Researcher: The surface to cover is a patch of two helices and their neighbouring loops on an HMA domain-containing protein from Bacteria. It mixes small nonpolar side chains, an arginine, an aspartate and a phenylalanine. The binder is a 72-residue minibinder with three helices.
Target sequence: MAQKVVREWLVPDMTCDGCVQAIRRSLSGLAGVEQVAIELNTKRVQVQFDPTQILADAIQQRIEQAGFTPQPAPPTEGE
Starting binder: NFNFASAEARRLHEKARREIMRGIREMERRGKDAEVVRIRAEGAFRAFGQGKISERIFASHVRKIHRVIRAQ

Modeller: No binder discussed here has been made or tested; the structures and the effects on binding are all computed. At the start, the binder's middle helix does most of the modelled work. Its E35, V36, I39 and R40 meet the target's helices and F68 loop, while I57, H61 and K64 on helix 3 reach the target's T15 and D13.

Researcher: Take V36P+A44L+H61N. On helix 2, V36 lies against the target's A22, R25, S26 and A66, and A44 grazes C16. On helix 3, H61 hydrogen-bonds to T15. Should I expect the swaps to leave binding intact, or change it?

Modeller: Change it, much for the worse, by prediction. The model no longer places the binder with confidence, so there are no new contacts to read. Proline tends to break a helix, which may contribute, but the three swaps can't be separated. The start remains the best design so far.

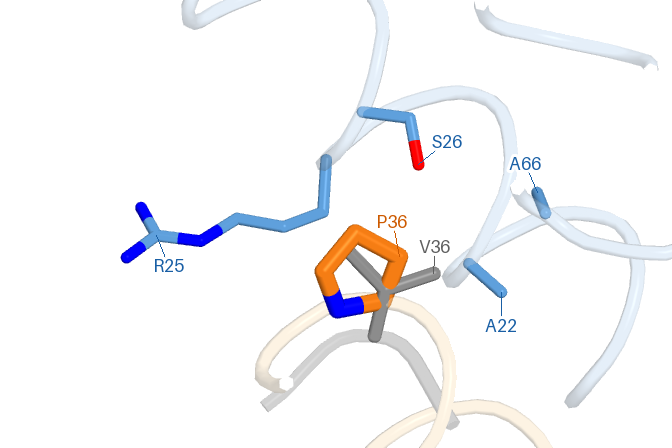
V36P, with the old side chain in gray, the new one in orange and the target's A22, R25, S26 and A66 in blue. Each close-up shows one of several predicted models, with close polar atoms joined by dashes; a bond that most other predictions lack is treated as absent in the text.

Researcher: Next, R40K+I53V+I57T. Helix 2's R40 hydrogen-bonds to the backbone of the target's A66 and G67 and lies over F68. I53, in a loop, brushes T15, and I57 on helix 3 rests on T15. True or false: the binder no longer binds as well as the best design so far?

Modeller: True; it is predicted to bind far less well, and again no reliable placement emerges. Lysine keeps arginine's charge but has fewer groups for hydrogen bonding, a possible factor among three. Nothing is carried forward.

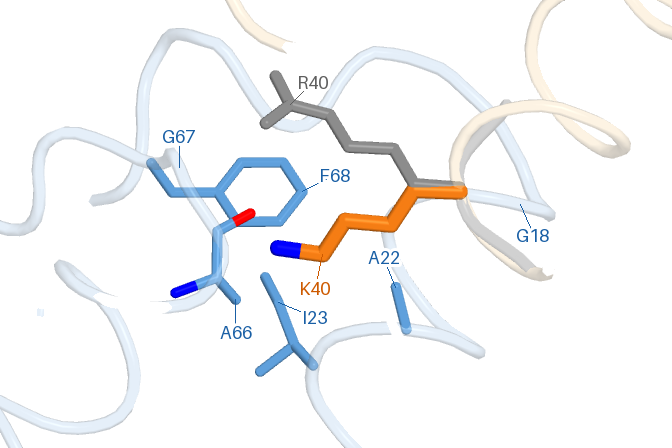
R40K, laid onto the earlier design's pose, near the target's A66, G67 and F68.

Researcher: A single swap, I39V. I39 sits mid-helix 2 against the target's Q21, A22 and R25. Would this variant outcompete the best design so far?

Modeller: No, plausibly it would lose, by a plain margin in the predictions. V39 still meets Q21 and A22 but gives up R25. Valine is one carbon shorter, so it probably fills the spot less fully. I39 stays.

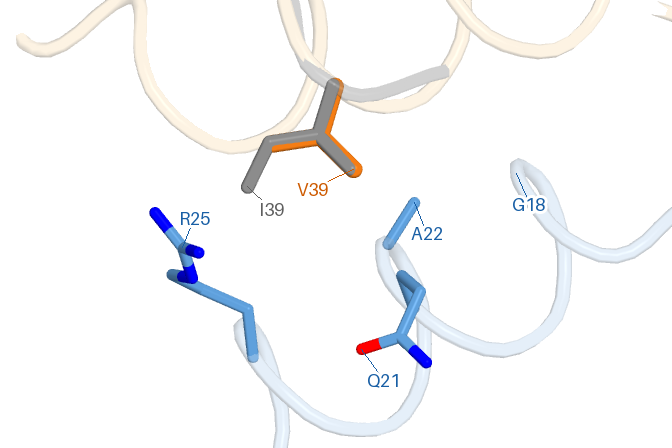
I39V beside the target's Q21, A22 and R25.

Researcher: Now I57Q alone, on helix 3, where I57 rests on the target's T15. Weaker or stronger?

Modeller: Stronger, most likely, so the predictions make this the new best design, with Q57 carried forward. Oddly, Q57 touches T15 less than isoleucine did, so the contacts don't explain the gain.

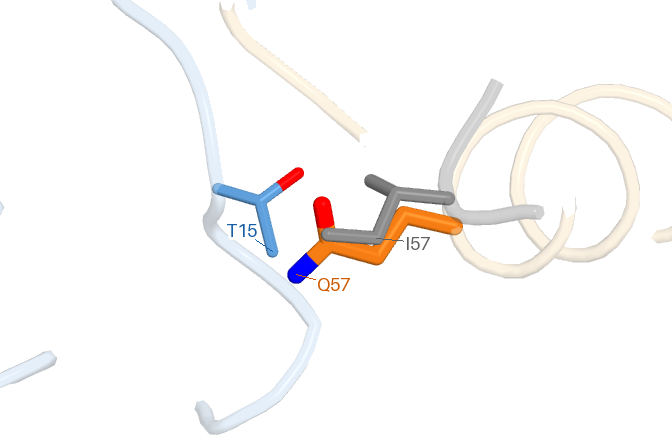
I57Q beside the target's T15.

Researcher: On that design, A47E+I53S+K64L. Helix 2's A47 sits against the target's C16, loop residue I53 against T15, and helix 3's K64 forms a salt bridge with D13. Is it true that binding would be unaffected?

Modeller: No, binding would drop sharply, by prediction, and the modelled complex loses its definition. Leucine has no charge to offer D13, which may be part of it, though the other two swaps could matter as much. The Q57 design stays the best.

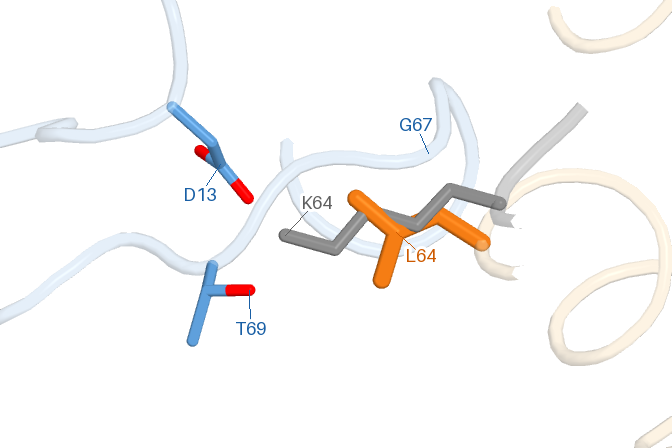
K64L near the target's D13, G67 and T69.

Researcher: Then E35R+R40H+V68G. On helix 2, E35 pairs with the target's R25, and R40 holds the backbone of A66 and G67 and covers F68. V68, on helix 3, skims Q65, A66 and G67. Does binding stay intact, or change?

Modeller: It changes, much for the worse, in the predictions, with no dependable pose. E35R would set one positive charge facing another, a likely problem, but the bundle hides each swap's share. All three are dropped.

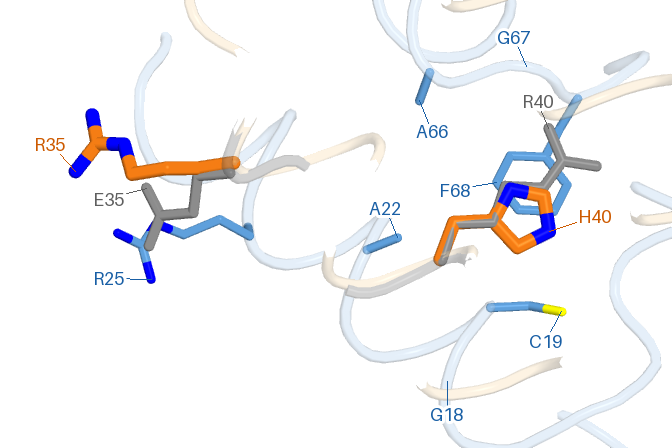
E35R and R40H near the target's R25, A66, G67 and F68.

Researcher: A gentler change at the same spot: E35D, by itself. E35 both touches the target's R25 and forms a salt bridge with it. True or false: this variant binds less well than the best design so far?

Modeller: False; it is predicted to bind about as well. D35 keeps the salt bridge though it loses the wider contact. The shared negative charge probably accounts for the tie. With no gain, E35 stays.

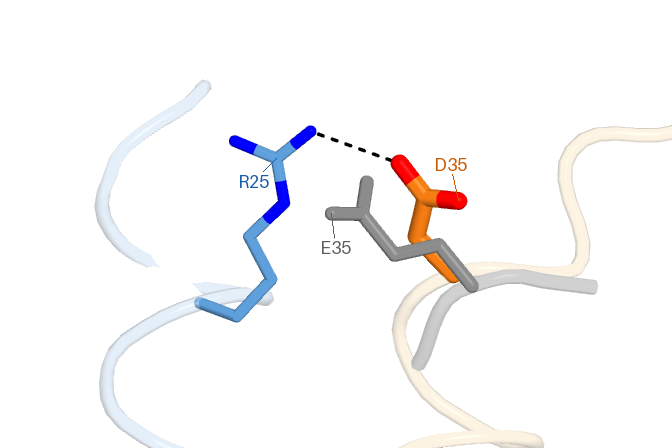
E35D beside the target's R25.

Researcher: Now A7P+R40Y+Q57I. A7, on helix 1, has no steady contact with the target. R40 still holds the backbone of the target's A66 and G67 and covers F68, and Q57 lightly meets T15. Would this variant outcompete the best design so far?

Modeller: Yes, plausibly it would, by prediction, and all three swaps are carried forward, which restores the original I57. Y40 gives up the hydrogen bonds but stays on F68, and I57 meets T15 only lightly. Two aromatic rings may suit each other there, yet the gain can't be pinned on any one swap.

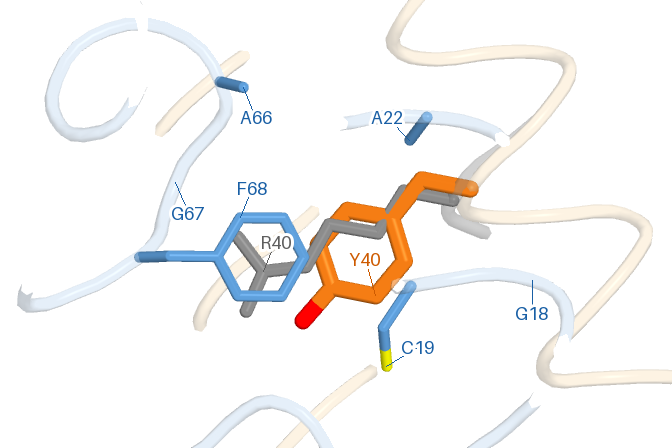
R40Y near the target's A66, G67 and F68.

Researcher: M21F, on helix 1. M21 has no steady contact with the target. Weaker or stronger?

Modeller: Probably neither; the predictions rate the two roughly equal. F21 doesn't touch the target either, which fits the lack of effect. M21 stays.

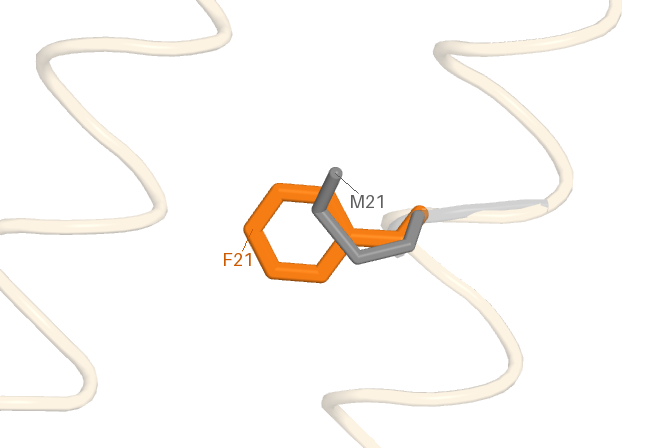
M21F on the binder's first helix, with no target residue close enough to be drawn.

Researcher: I39F+G43A+K64R. I39 meets the target's Q21, A22 and R25; further along helix 2, G43 grazes C16 and G18; K64 on helix 3 pairs with D13. Would binding be unaffected?

Modeller: No, a large drop is predicted, and the binder's position becomes uncertain. Arginine keeps the positive charge, so charge alone doesn't explain the loss. Phenylalanine may be too bulky at 39, but that is only one candidate of three. The design with Y40 remains the best.

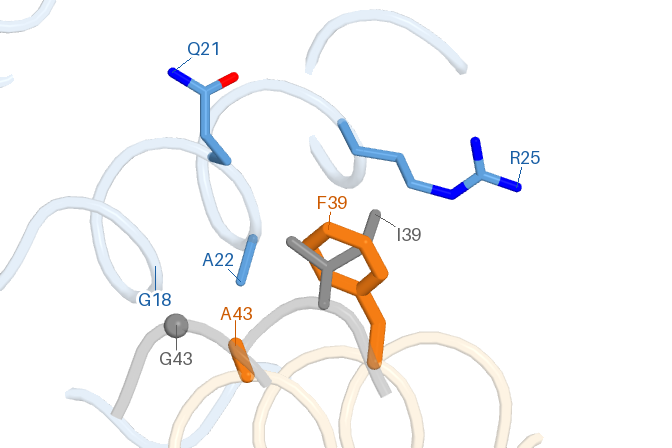
I39F and G43A near the target's G18, Q21, A22 and R25.

Researcher: Three on helix 2: Y40L+A44G+A47L. Y40 lies on the target's F68, while A44 and A47 both lightly meet C16. Intact, or changed?

Modeller: Changed, much for the worse, as predicted, with no trustworthy interface left. Leucine lacks tyrosine's ring, and glycine tends to loosen a helix; either could contribute, and the variant doesn't say which. None is kept.

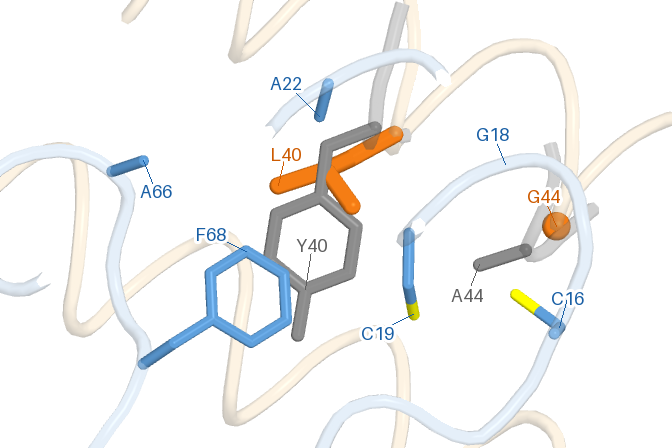
Y40L and A44G near the target's C16, A22, A66 and F68.

Researcher: V68S alone, on helix 3. V68 skims the target's Q65, A66 and G67. True or false: the binder no longer binds as well?

Modeller: True; it is predicted to bind far less well. S68 keeps only a light touch on Q65. Serine is smaller and more polar, so it probably suits A66 poorly, although such slight contacts don't fully explain so large a loss. V68 stays.

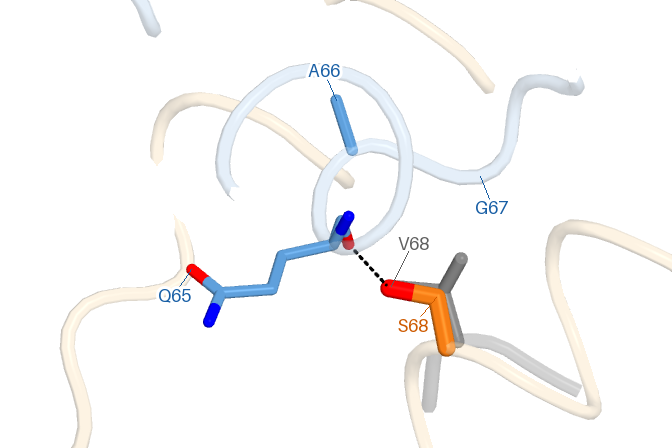
V68S near the target's Q65, A66 and G67.

Researcher: Y40I, this time with nothing else changed. Y40 covers the target's F68. Would it outcompete the best design so far?

Modeller: No, plausibly it would lose heavily, and the model can't place the binder reliably. Isoleucine is nonpolar but has no aromatic ring to set against F68, a likely reason. Here the predicted loss does belong to position 40. Y40 stays.

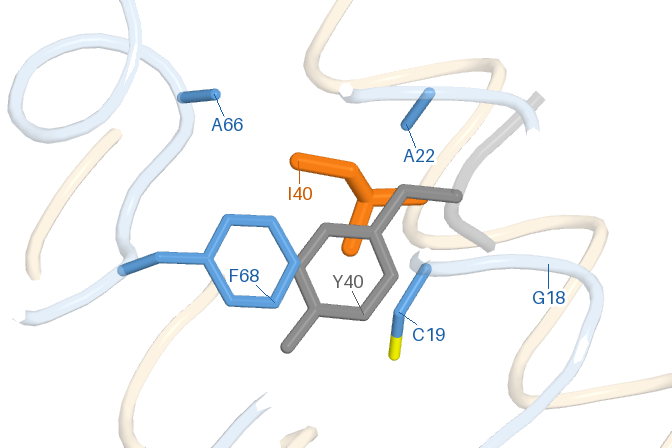
Y40I near the target's A22, A66 and F68.

Researcher: E8A+H13Y+F45L: two swaps on helix 1 and one on helix 2. None of the old residues steadily touches the target. Weaker or stronger?

Modeller: Stronger, most likely, and the predictions make it the new best design, with all three carried forward. The new residues don't touch the target either, so the contacts offer no explanation and no single swap earns the credit.

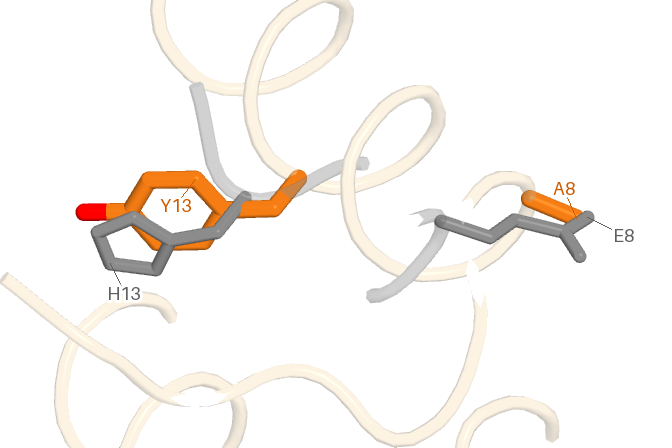
E8A and H13Y on the binder's first helix, with no target residue close enough to be drawn.

Researcher: I53E alone, in the loop before helix 3. I53 only grazes the target's T15. Would binding be unaffected?

Modeller: No, binding would rise, by prediction, and E53 is carried forward. It now hydrogen-bonds to T15 and rests against it. A longer, polar side chain probably suits this threonine better than a greasy one.

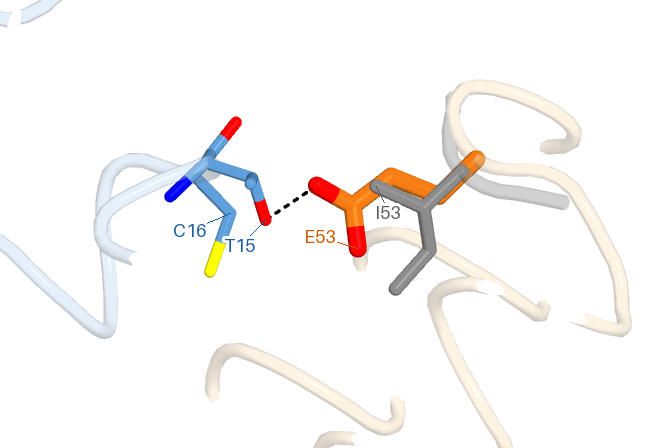
I53E near the target's T15 and C16.

Researcher: V36Y+A44M+E53I. V36 lies against the target's A22, R25, S26 and A66, A44 grazes C16, and E53 hydrogen-bonds to T15. Intact, or changed?

Modeller: Changed, much for the worse, in the predictions. Y36 keeps R25 and A66 but loses A22 and S26, M44 still only grazes C16, and I53 loses the hydrogen bond. Elsewhere, D33 gains a salt bridge with R25 and Y40 reaches A22, without rescuing the variant. Tyrosine's bulk may fit poorly at 36, but the swaps came together. The E53 design stands.

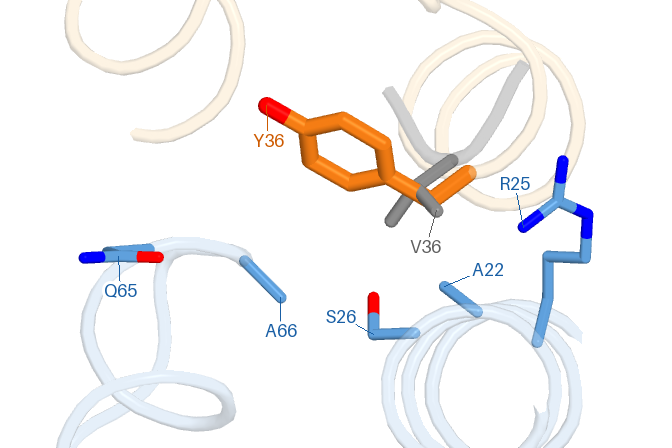
V36Y near the target's A22, R25, S26 and A66.

Researcher: So which design ends up best?

Modeller: The one carrying A7P, E8A, H13Y, R40Y, F45L and I53E, predicted to bind far better than the start.
Final binder: NFNFASPAARRLYEKARREIMRGIREMERRGKDAEVVRIYAEGALRAFGQGKESERIFASHVRKIHRVIRAQ

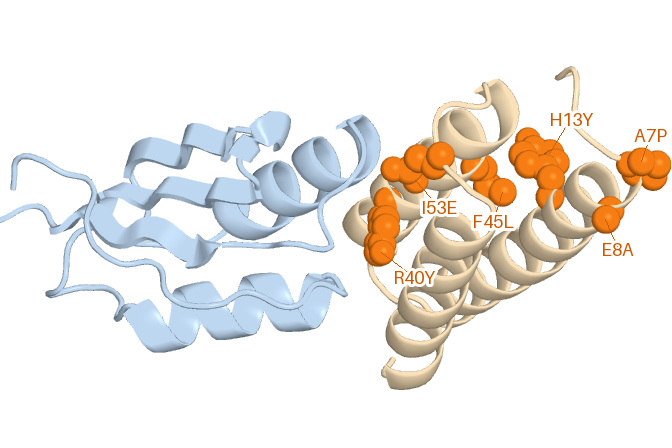
The whole final complex, target pale blue and binder pale orange, with side chains that differ from the start as orange spheres.

Researcher: What does this target want from a binder?

Modeller: The predictions favor a negative charge at 35 to pair with the target's R25; aspartate serves about as well as glutamate. At 39 they favor isoleucine over the shorter valine. At 40, tyrosine over F68 clearly beats isoleucine, though arginine also worked in the earlier designs. At 53, glutamate for T15 beats isoleucine, and at 68 valine beats serine.

Other lessons are looser, because the swaps were bundled. Keeping V36 against A22 and A66, H61 near T15, and K64 paired with D13 looks prudent, as does keeping small residues at 43, 44 and 47 near C16. Position 57 is unsettled: glutamine helped alone, yet isoleucine returned in a better bundle. What to avoid, by these predictions, is trimming I39, removing the ring at 40 or putting serine at 68; reversing the charge at 35 is a probable risk too.